# Tuning a minibinder against centromere protein S

Target, centromere protein S from Gryllus longicercus: MENIDHEKKLKITCYKAVKNVCQETAKNMGLGMEKAATDLISELIWKKAKRIAEDLELFAKHAKRSTINADDIKLLVRHNEKLKEDLSKLAEEMKKARKSKKSNVATDNDFAEVDSL

Starting design, a 77-residue minibinder: SRARSILEEIVEKLSSVDTNDPRGRVLHSFAEILVFLFVFRVPDILELARRTRPGDGPSPVLSAAELRRVVDRLEDI

The predicted pose of the binder on its target:
């Protein structure tokens, strides 16, 4: 009962977020979208997100870990070269983010130390 | 469950994505990476739907029927 109510809230939140992405993307392309069209994409992304979360849990569990790591995501996308390329680009952005965060922390030593806890 | 926690984080990050600068956003977690990949797939889906329209005088509005045709043929997100 509780899990069903929580999942329903997540689904509603997911649909709302995906609809916003669809509307902005279509606007940038000079197009409108029917509500039924945005609902279709929302359902696709919701079902995919659920499957991905389940798979990542199983991958980490099989490796006897409690946390998700890069190997789990590489396994998830092992058959899709475009996604593997996109993942590599995003991993580089994560490295830049950590370097930029360290630089900002060093600049604001007192305040940043408190925030970093 | 851990799958539930992962799903919660994915949905939370999806709700906060900046569609105006999705490629320039600094990403700190794997949930953020997955959301970013979803966001980049929406343009691919919409572009494929546009390209598979009947060839004359396309409507400025994408319909559910047009999207349904390409969803069955889509690459993995």

The site was largely helical and hydrophobic. The binder's second helix lay against target Val21, Thr25, Ile52, Ile73 and Leu90. A binder loop paired its backbone with target Gly32 and Glu34, and the third helix met target Ala37, Leu40 and Ile41. All structures and changes in binding here were computed, not measured.

## L14F and R68E

Binding with L14F and R68E was predicted to worsen against the starting design, which was retained. Binder Leu14 had made no steady contact, while binder Arg68 had rested on target Leu40. The variant could not be placed reliably on the target, so its contacts offered no explanation.

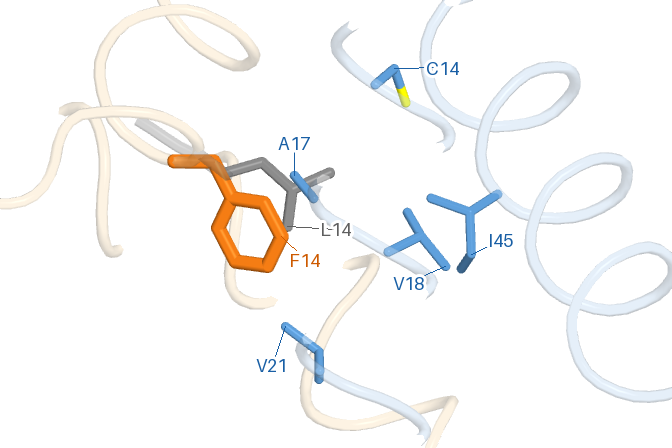
L14F near target Val18, Val21 and Ile45, with the old side chain gray, the new one orange and target residues blue. In every panel, a dashed line is a polar contact in that particular model; the text counts only contacts that most of the models share.

## L14F and F30P

What L14F and F30P did was boost predicted binding, making this the best design so far. In the first helix, binder Phe14 reached target Ile45, a hydrophobic partner suited to its ring. Early in the second helix, where proline is usually tolerated, Pro30 kept the old contacts with target Ile68 and Ile73 and added Asn69.

The pose shifted, bringing binder Ile6 onto target Glu57 and binder Arg23 into a salt bridge with target Glu93. With L14F common to both variants so far, suspicion for the earlier setback fell on R68E, though neither was tested alone.

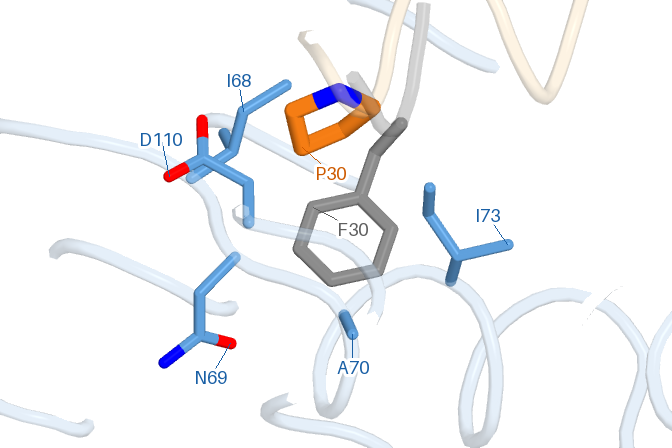
F30P beside target Ile68, Asn69 and Ile73.

## V26P, L27P and V71R

For predicted binding, V26P, L27P and V71R were beneficial, and all were carried forward. In the loop before the second helix, binder Val26 had only grazed target Lys101, whereas Pro26 settled on target Met94. Pro27 kept leucine's contacts with target Leu90 and Met94. Prolines restrict the backbone and offer nonpolar rings, so they may have steadied the loop against this patch. In the third helix, Arg71 lost valine's contact with target Leu44.

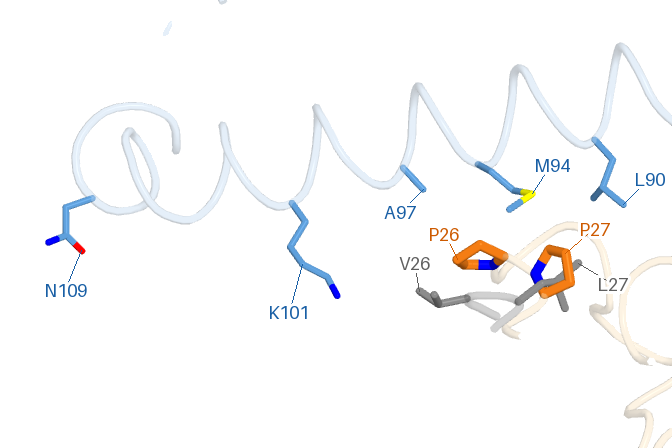
V26P and L27P near target Leu90, Met94 and Ala97.

## E47L, L67I and E75N

Modelled binding worsened with E47L, L67I and E75N, and they were dropped. Binder Leu47 pressed on target Met29, which glutamate had merely brushed. Ile67 added target Leu40 to Ala37 and Ile41, and Asn75 traded contact with target Leu44 for a backbone hydrogen bond to Lys48. Binder Val61 lost target Glu34, but the contacts gave no clear cause. Isoleucine's branched side chain may have suited the third helix less well.

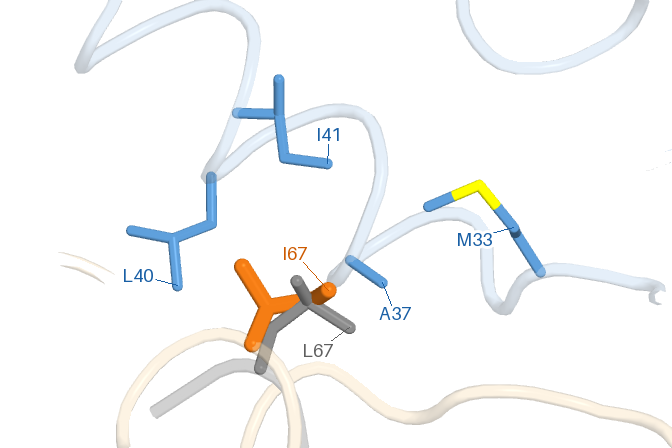
L67I among target Ala37, Leu40 and Ile41.

## N20Y and V42R

N20Y and V42R sharply reduced predicted binding, left no trustworthy pose and were discarded. Binder Asn20, in a loop, had scarcely reached target Asn28, but Val42 in the second helix had sat against target Cys22 and Thr25. A long, charged arginine plausibly fitted badly in that small, weakly polar space.

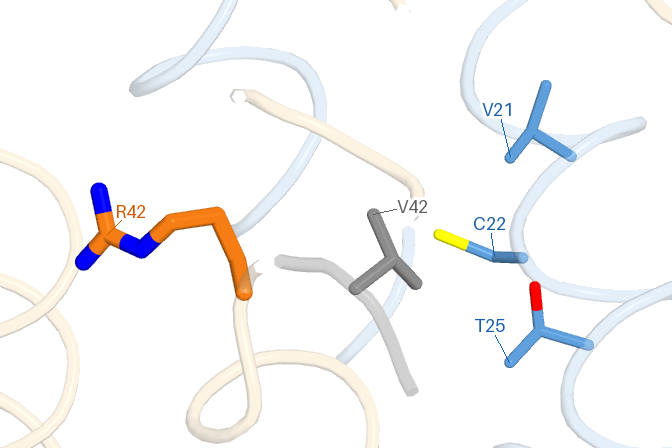
V42R beside target Val21, Cys22 and Thr25.

## R2H and R50K

As far as predicted binding went, R2H and R50K were detrimental, so neither stayed. At the start of the first helix, binder Arg2 had touched target Glu57 and Ser66, hydrogen bonding through its backbone to Glu57 and through its side chain to the Ser66 backbone. His2 lost the Glu57 bond and the packing against Ser66. In the second helix, Lys50 only skimmed target Met29 and Leu31, where arginine had rested on Leu31. Both sites may have benefited from arginine's reach.

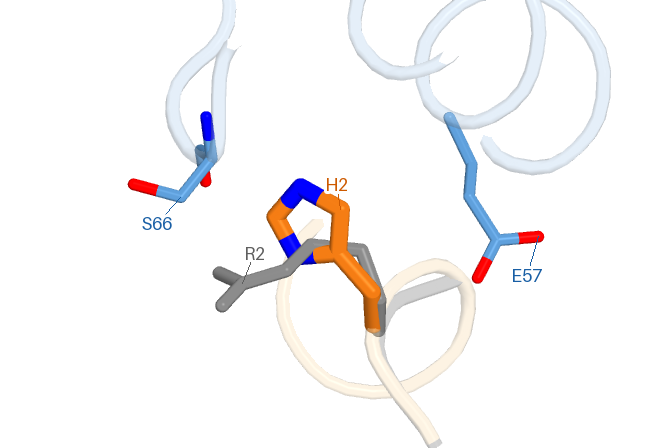
R2H beside target Glu57 and Ser66.

## R2T, A3S and V11A

Binding with R2T, A3S and V11A was predicted to worsen greatly, and none was kept. Binder Thr2 and Ser3 made no steady contacts, giving up the backbone bonds to target Glu57. Further along the first helix, Val11 had covered target Leu10, Thr13 and Cys14, but the smaller alanine reached only Leu10. The helix apparently loosened in both places, despite a new Glu57 bond from binder Ile6.

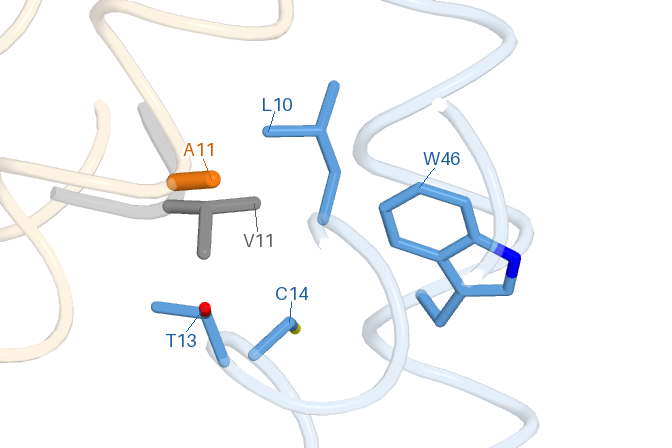
V11A facing target Leu10, Thr13 and Cys14.

## R2L, T19H and D76Y

The computed effect of R2L, T19H and D76Y was to reduce binding, so they were set aside. Binder Leu2 kept the backbone bond to target Glu57, but its nonpolar side chain could not bond to target Ser66. That loss may have mattered, since His19 in the first loop still touched target Val21, and Tyr76 near the binder's end gained packing and a backbone bond at target Asn80.

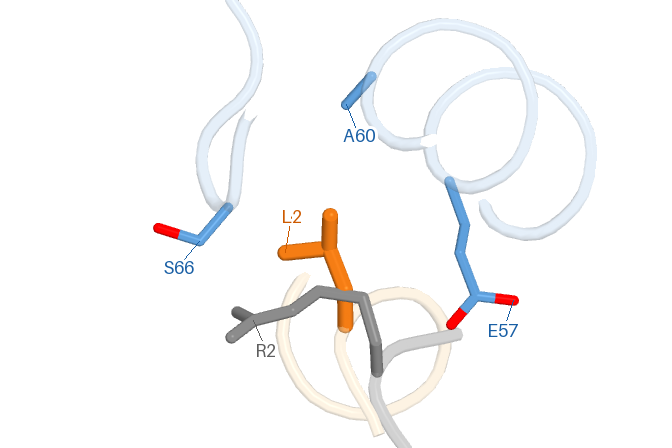
R2L near target Glu57, Ala60 and Ser66.

## R2E, R4K and N20D

R2E, R4K and N20D were strongly detrimental to predicted binding and were abandoned. None of the new residues held a steady contact. Binder Arg2's bonds vanished, as did Arg4's bond to target Asn3 and its contact with His6. Asn20 had had little to lose. Placing a negative charge where arginine had met target Glu57 probably helped dislodge the helix tip.

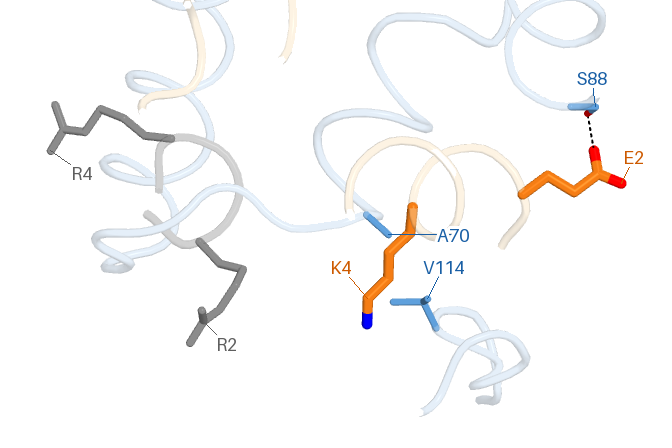
R2E and R4K, with the old binder laid onto the new pose and target Ala70, Ser88 and Val114 drawn.

## R4L, I6V and L62F

Predicted binding worsened greatly with R4L, I6V and L62F, and all were dropped. Binder Leu4 lost the bond to target Asn3. Val6, a carbon shorter than isoleucine, kept target Ala53 and Ile68 but lost Leu56 and Glu57. In the loop before the third helix, Phe62 kept its backbone pairing and added target Ala26, Met29 and Met33. However, binder Arg50 and Val61 each lost a contact, suggesting that the ring crowded its neighbours.

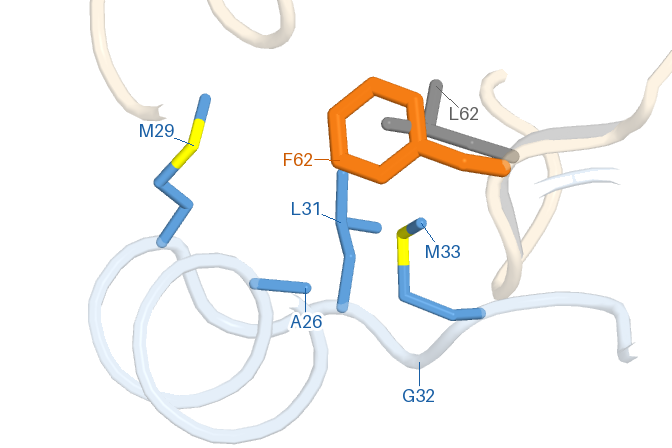
L62F among target Ala26, Met29, Leu31 and Met33.

## L7F, F36Y and P43R

Together, L7F, F36Y and P43R boosted computed binding and gave a new best design so far. Each kept its partners. Binder Phe7 lay among target Leu10, Trp46, Ala49 and Lys50, while in the second helix Tyr36 stayed on target Leu90 and Arg43 on target Thr25. Elsewhere, binder Arg4 gained a salt bridge with target Glu7. The larger ring may have filled its pocket better, and removing proline may have relaxed the second helix, but no substitution could be credited alone.

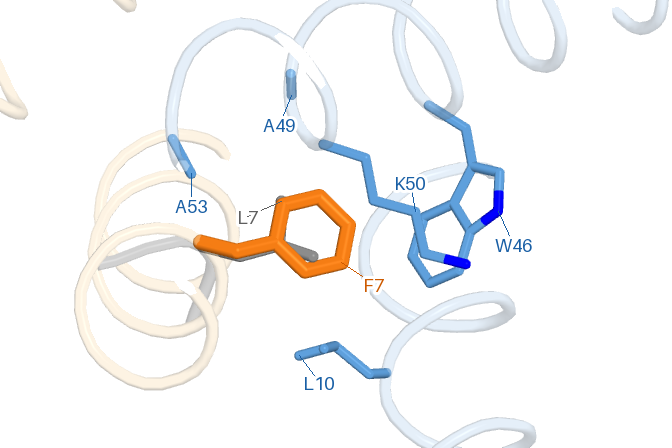
L7F among target Leu10, Trp46, Ala49 and Lys50.

## R2Y, P60Y and L74D

For modelled binding, R2Y, P60Y and L74D were detrimental and went no further. Binder Tyr2 reached target Lys61 but lost the Ser66 bond, and binder Arg4 lost its salt bridge. Tyr60 preserved the loop's backbone bond to target Gly32. In the third helix, Asp74 gave up leucine's contact with target Leu44, a hydrophobic partner ill suited to a carboxylate.

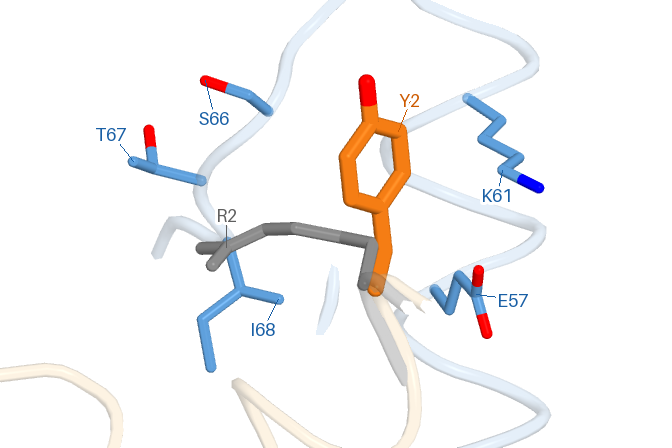
R2Y near target Glu57, Lys61 and Ser66.

## E47A, S63V and L67M

Binding with E47A, S63V and L67M was predicted to fall steeply, so none was retained. Binder Ala47, like glutamate, hardly met target Met29. Val63 drew back from target Glu34, and Met67 exchanged target Ile41 for Leu40. Far away, binder Arg2 lost both hydrogen bonds, so changes at the loop and third helix may have disturbed the whole binder's seating.

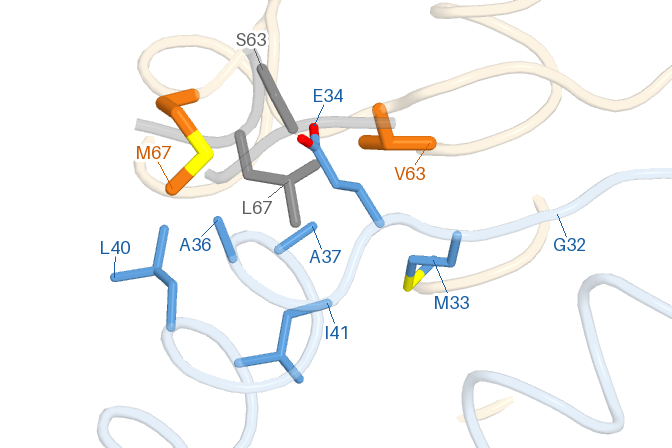
S63V and L67M near target Glu34, Ala37, Leu40 and Ile41.

## E8M, R71W and D76I

What E8M, R71W and D76I did was leave predicted binding about as it was, and they were not adopted. Binder Met8 kept target Leu10 but lost a hydrogen bond to His6. Trp71 lay on target Leu44, as Arg71 by then did. Ile76 traded a bond to target Asn80 for packing against Ile45 and Lys48. Nonpolar gains may have offset the polar losses.

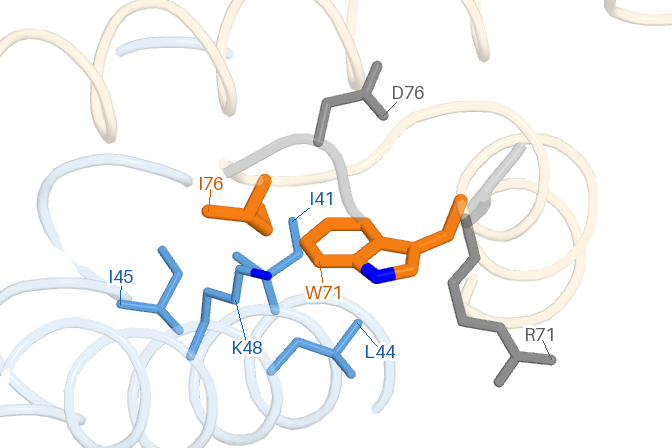
R71W and D76I near target Leu44, Ile45 and Lys48, with the old binder laid onto the new pose.

## P26Y, L46A and P60N

P26Y, L46A and P60N were detrimental in the prediction and were left behind. Binder Tyr26 lost proline's contacts with target Glu93, Met94 and Ala97. In the second helix, Ala46 kept target Met29 but no longer reached Thr25 or Met33. Asn60 still bonded to target Gly32, as a backbone interaction allows. The lost packing offered a likely explanation, along with binder Arg2 again losing its bonds.

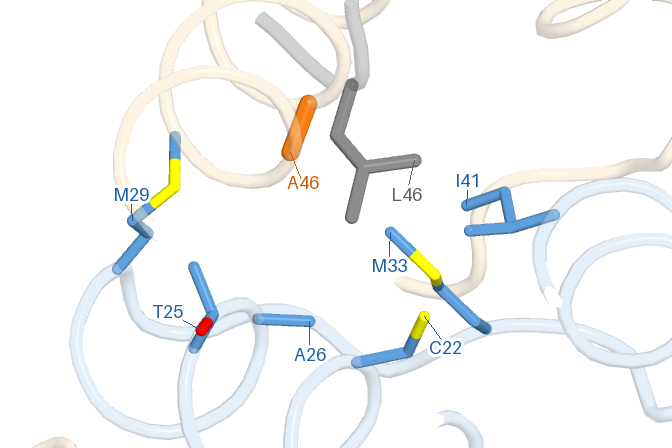
L46A facing target Thr25, Met29 and Met33.

## V61T and A64L

Predicted binding held with V61T and A64L, and the best design so far stood. Binder Thr61, shaped much like valine, kept target Gly32, Met33 and Glu34. At the start of the third helix, Leu64 preserved the backbone bond to Glu34 and swapped target Ala37 for Leu40. Both positions seemed to tolerate some variation.

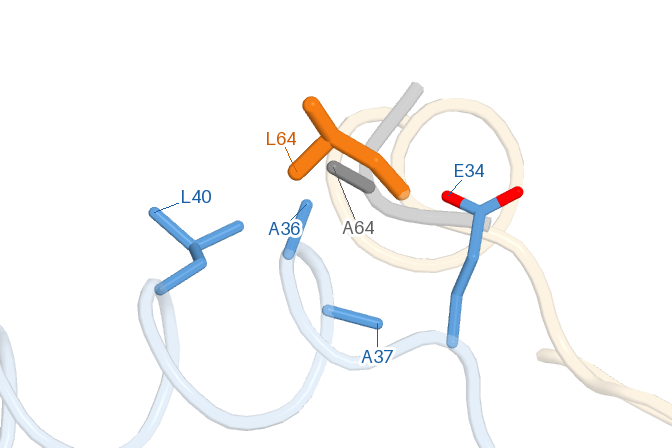
A64L near target Glu34, Ala36, Ala37 and Leu40.

## R2Q, L46F and A64G

R2Q, L46F and A64G reduced modelled binding and were not kept. Binder Gln2 reproduced arginine's contacts, without its charge. Phe46 added target Cys22, Ala26 and Ile41, but binder Phe14 lost target Ala17 and Val21, perhaps because the extra bulk lifted it away. Gly64 lost the bond to target Glu34 and barely met Ala36 and Ala37. Glycine's flexibility may also have destabilized the third helix.

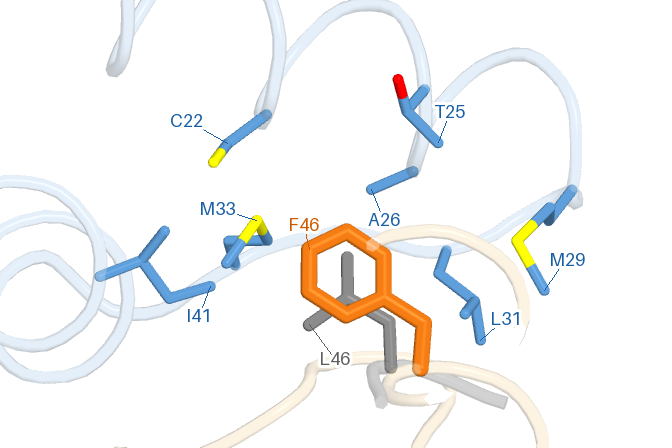
L46F among target Cys22, Thr25, Ala26, Met29, Met33 and Ile41.

## F14E, Y36T and L62N

As for predicted binding, F14E, Y36T and L62N were severely detrimental and were discarded, with no dependable pose emerging. Binder Phe14 had covered target Ala17, Val18, Val21 and Ile45, Tyr36 had met target Leu90, and Leu62 had lain on target Leu31 and Met33. Smaller polar side chains probably stripped hydrophobic packing from all these patches.

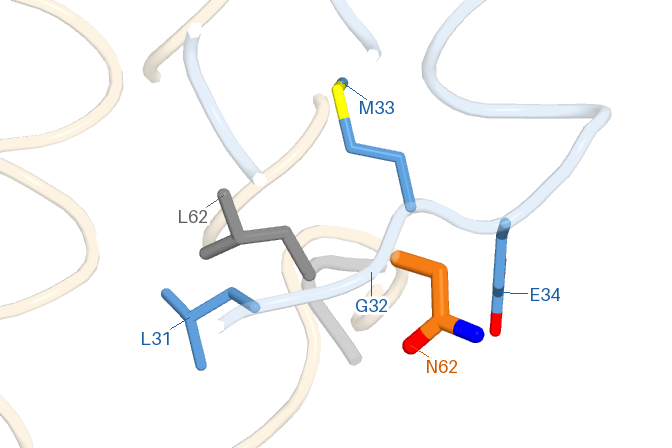
L62N near target Leu31 and Met33, with the variant laid onto the earlier design's pose.

## R50L, L67Q and D76E

Computed binding worsened greatly with R50L, L67Q and D76E, so these were dropped. Binder Leu50 kept arginine's partners, target Met29 and Leu31. Gln67 left target Ala37 and Ile41 for Leu40, and Glu76 lost the bond to target Asn80. Binder Arg2 also released target Glu57 and Ser66. A polar amide at the hydrophobic position 67 was a plausible cause, though not isolated.

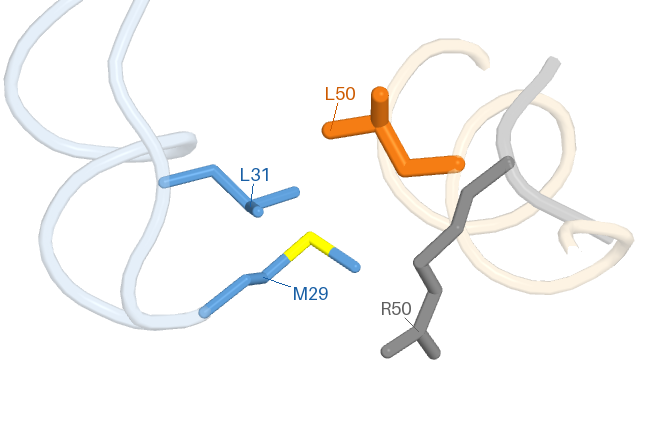
R50L beside target Met29 and Leu31.

## The final design

The best design overall carried L7F, L14F, V26P, L27P, F30P, F36Y, P43R and V71R. It was predicted to bind far better than the starting design, with a confidently modelled interface.

Final sequence: SRARSIFEEIVEKFSSVDTNDPRGRPPHSPAEILVYLFVFRVRDILELARRTRPGDGPSPVLSAAELRRVRDRLEDI

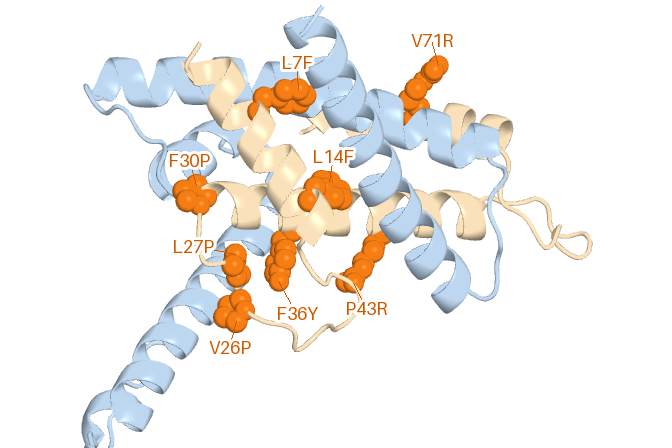
The final complex, with the target pale blue, the binder pale orange and side chains that differ from the start as orange spheres.

## What this target wants

Substitutions always came in groups, so preferences at single positions are inferences. The predictions favor a first helix with a full hydrophobic face: binder Ile6 near target Leu56, Phe7 against target Trp46, Val11 against target Leu10 and Phe14 over target Val18 and Ile45. They favor arginine at binder positions 2 and 4, near target Glu57 and Glu7. Every variant replacing Arg2 was predicted to bind less well.

They also favor binder prolines at 26 and 27 beside target Met94 and at 30 beside target Ile73, and an aromatic at 36 on target Leu90. Binder position 42 appears to need a compact nonpolar side chain, and positions 46, 62 and 67 seem best suited to leucine. The loop should keep its backbone pairing with target Gly32 and Glu34, while binder positions 61, 64 and 71 allow some latitude.

The predictions argue against charged or polar groups on the hydrophobic patches, trimming side chains that fill them, and an acid beside target Glu57. Extra bulk also calls for caution, since phenylalanine at binder 46 or 62 touched more of the target in variants predicted to bind worse.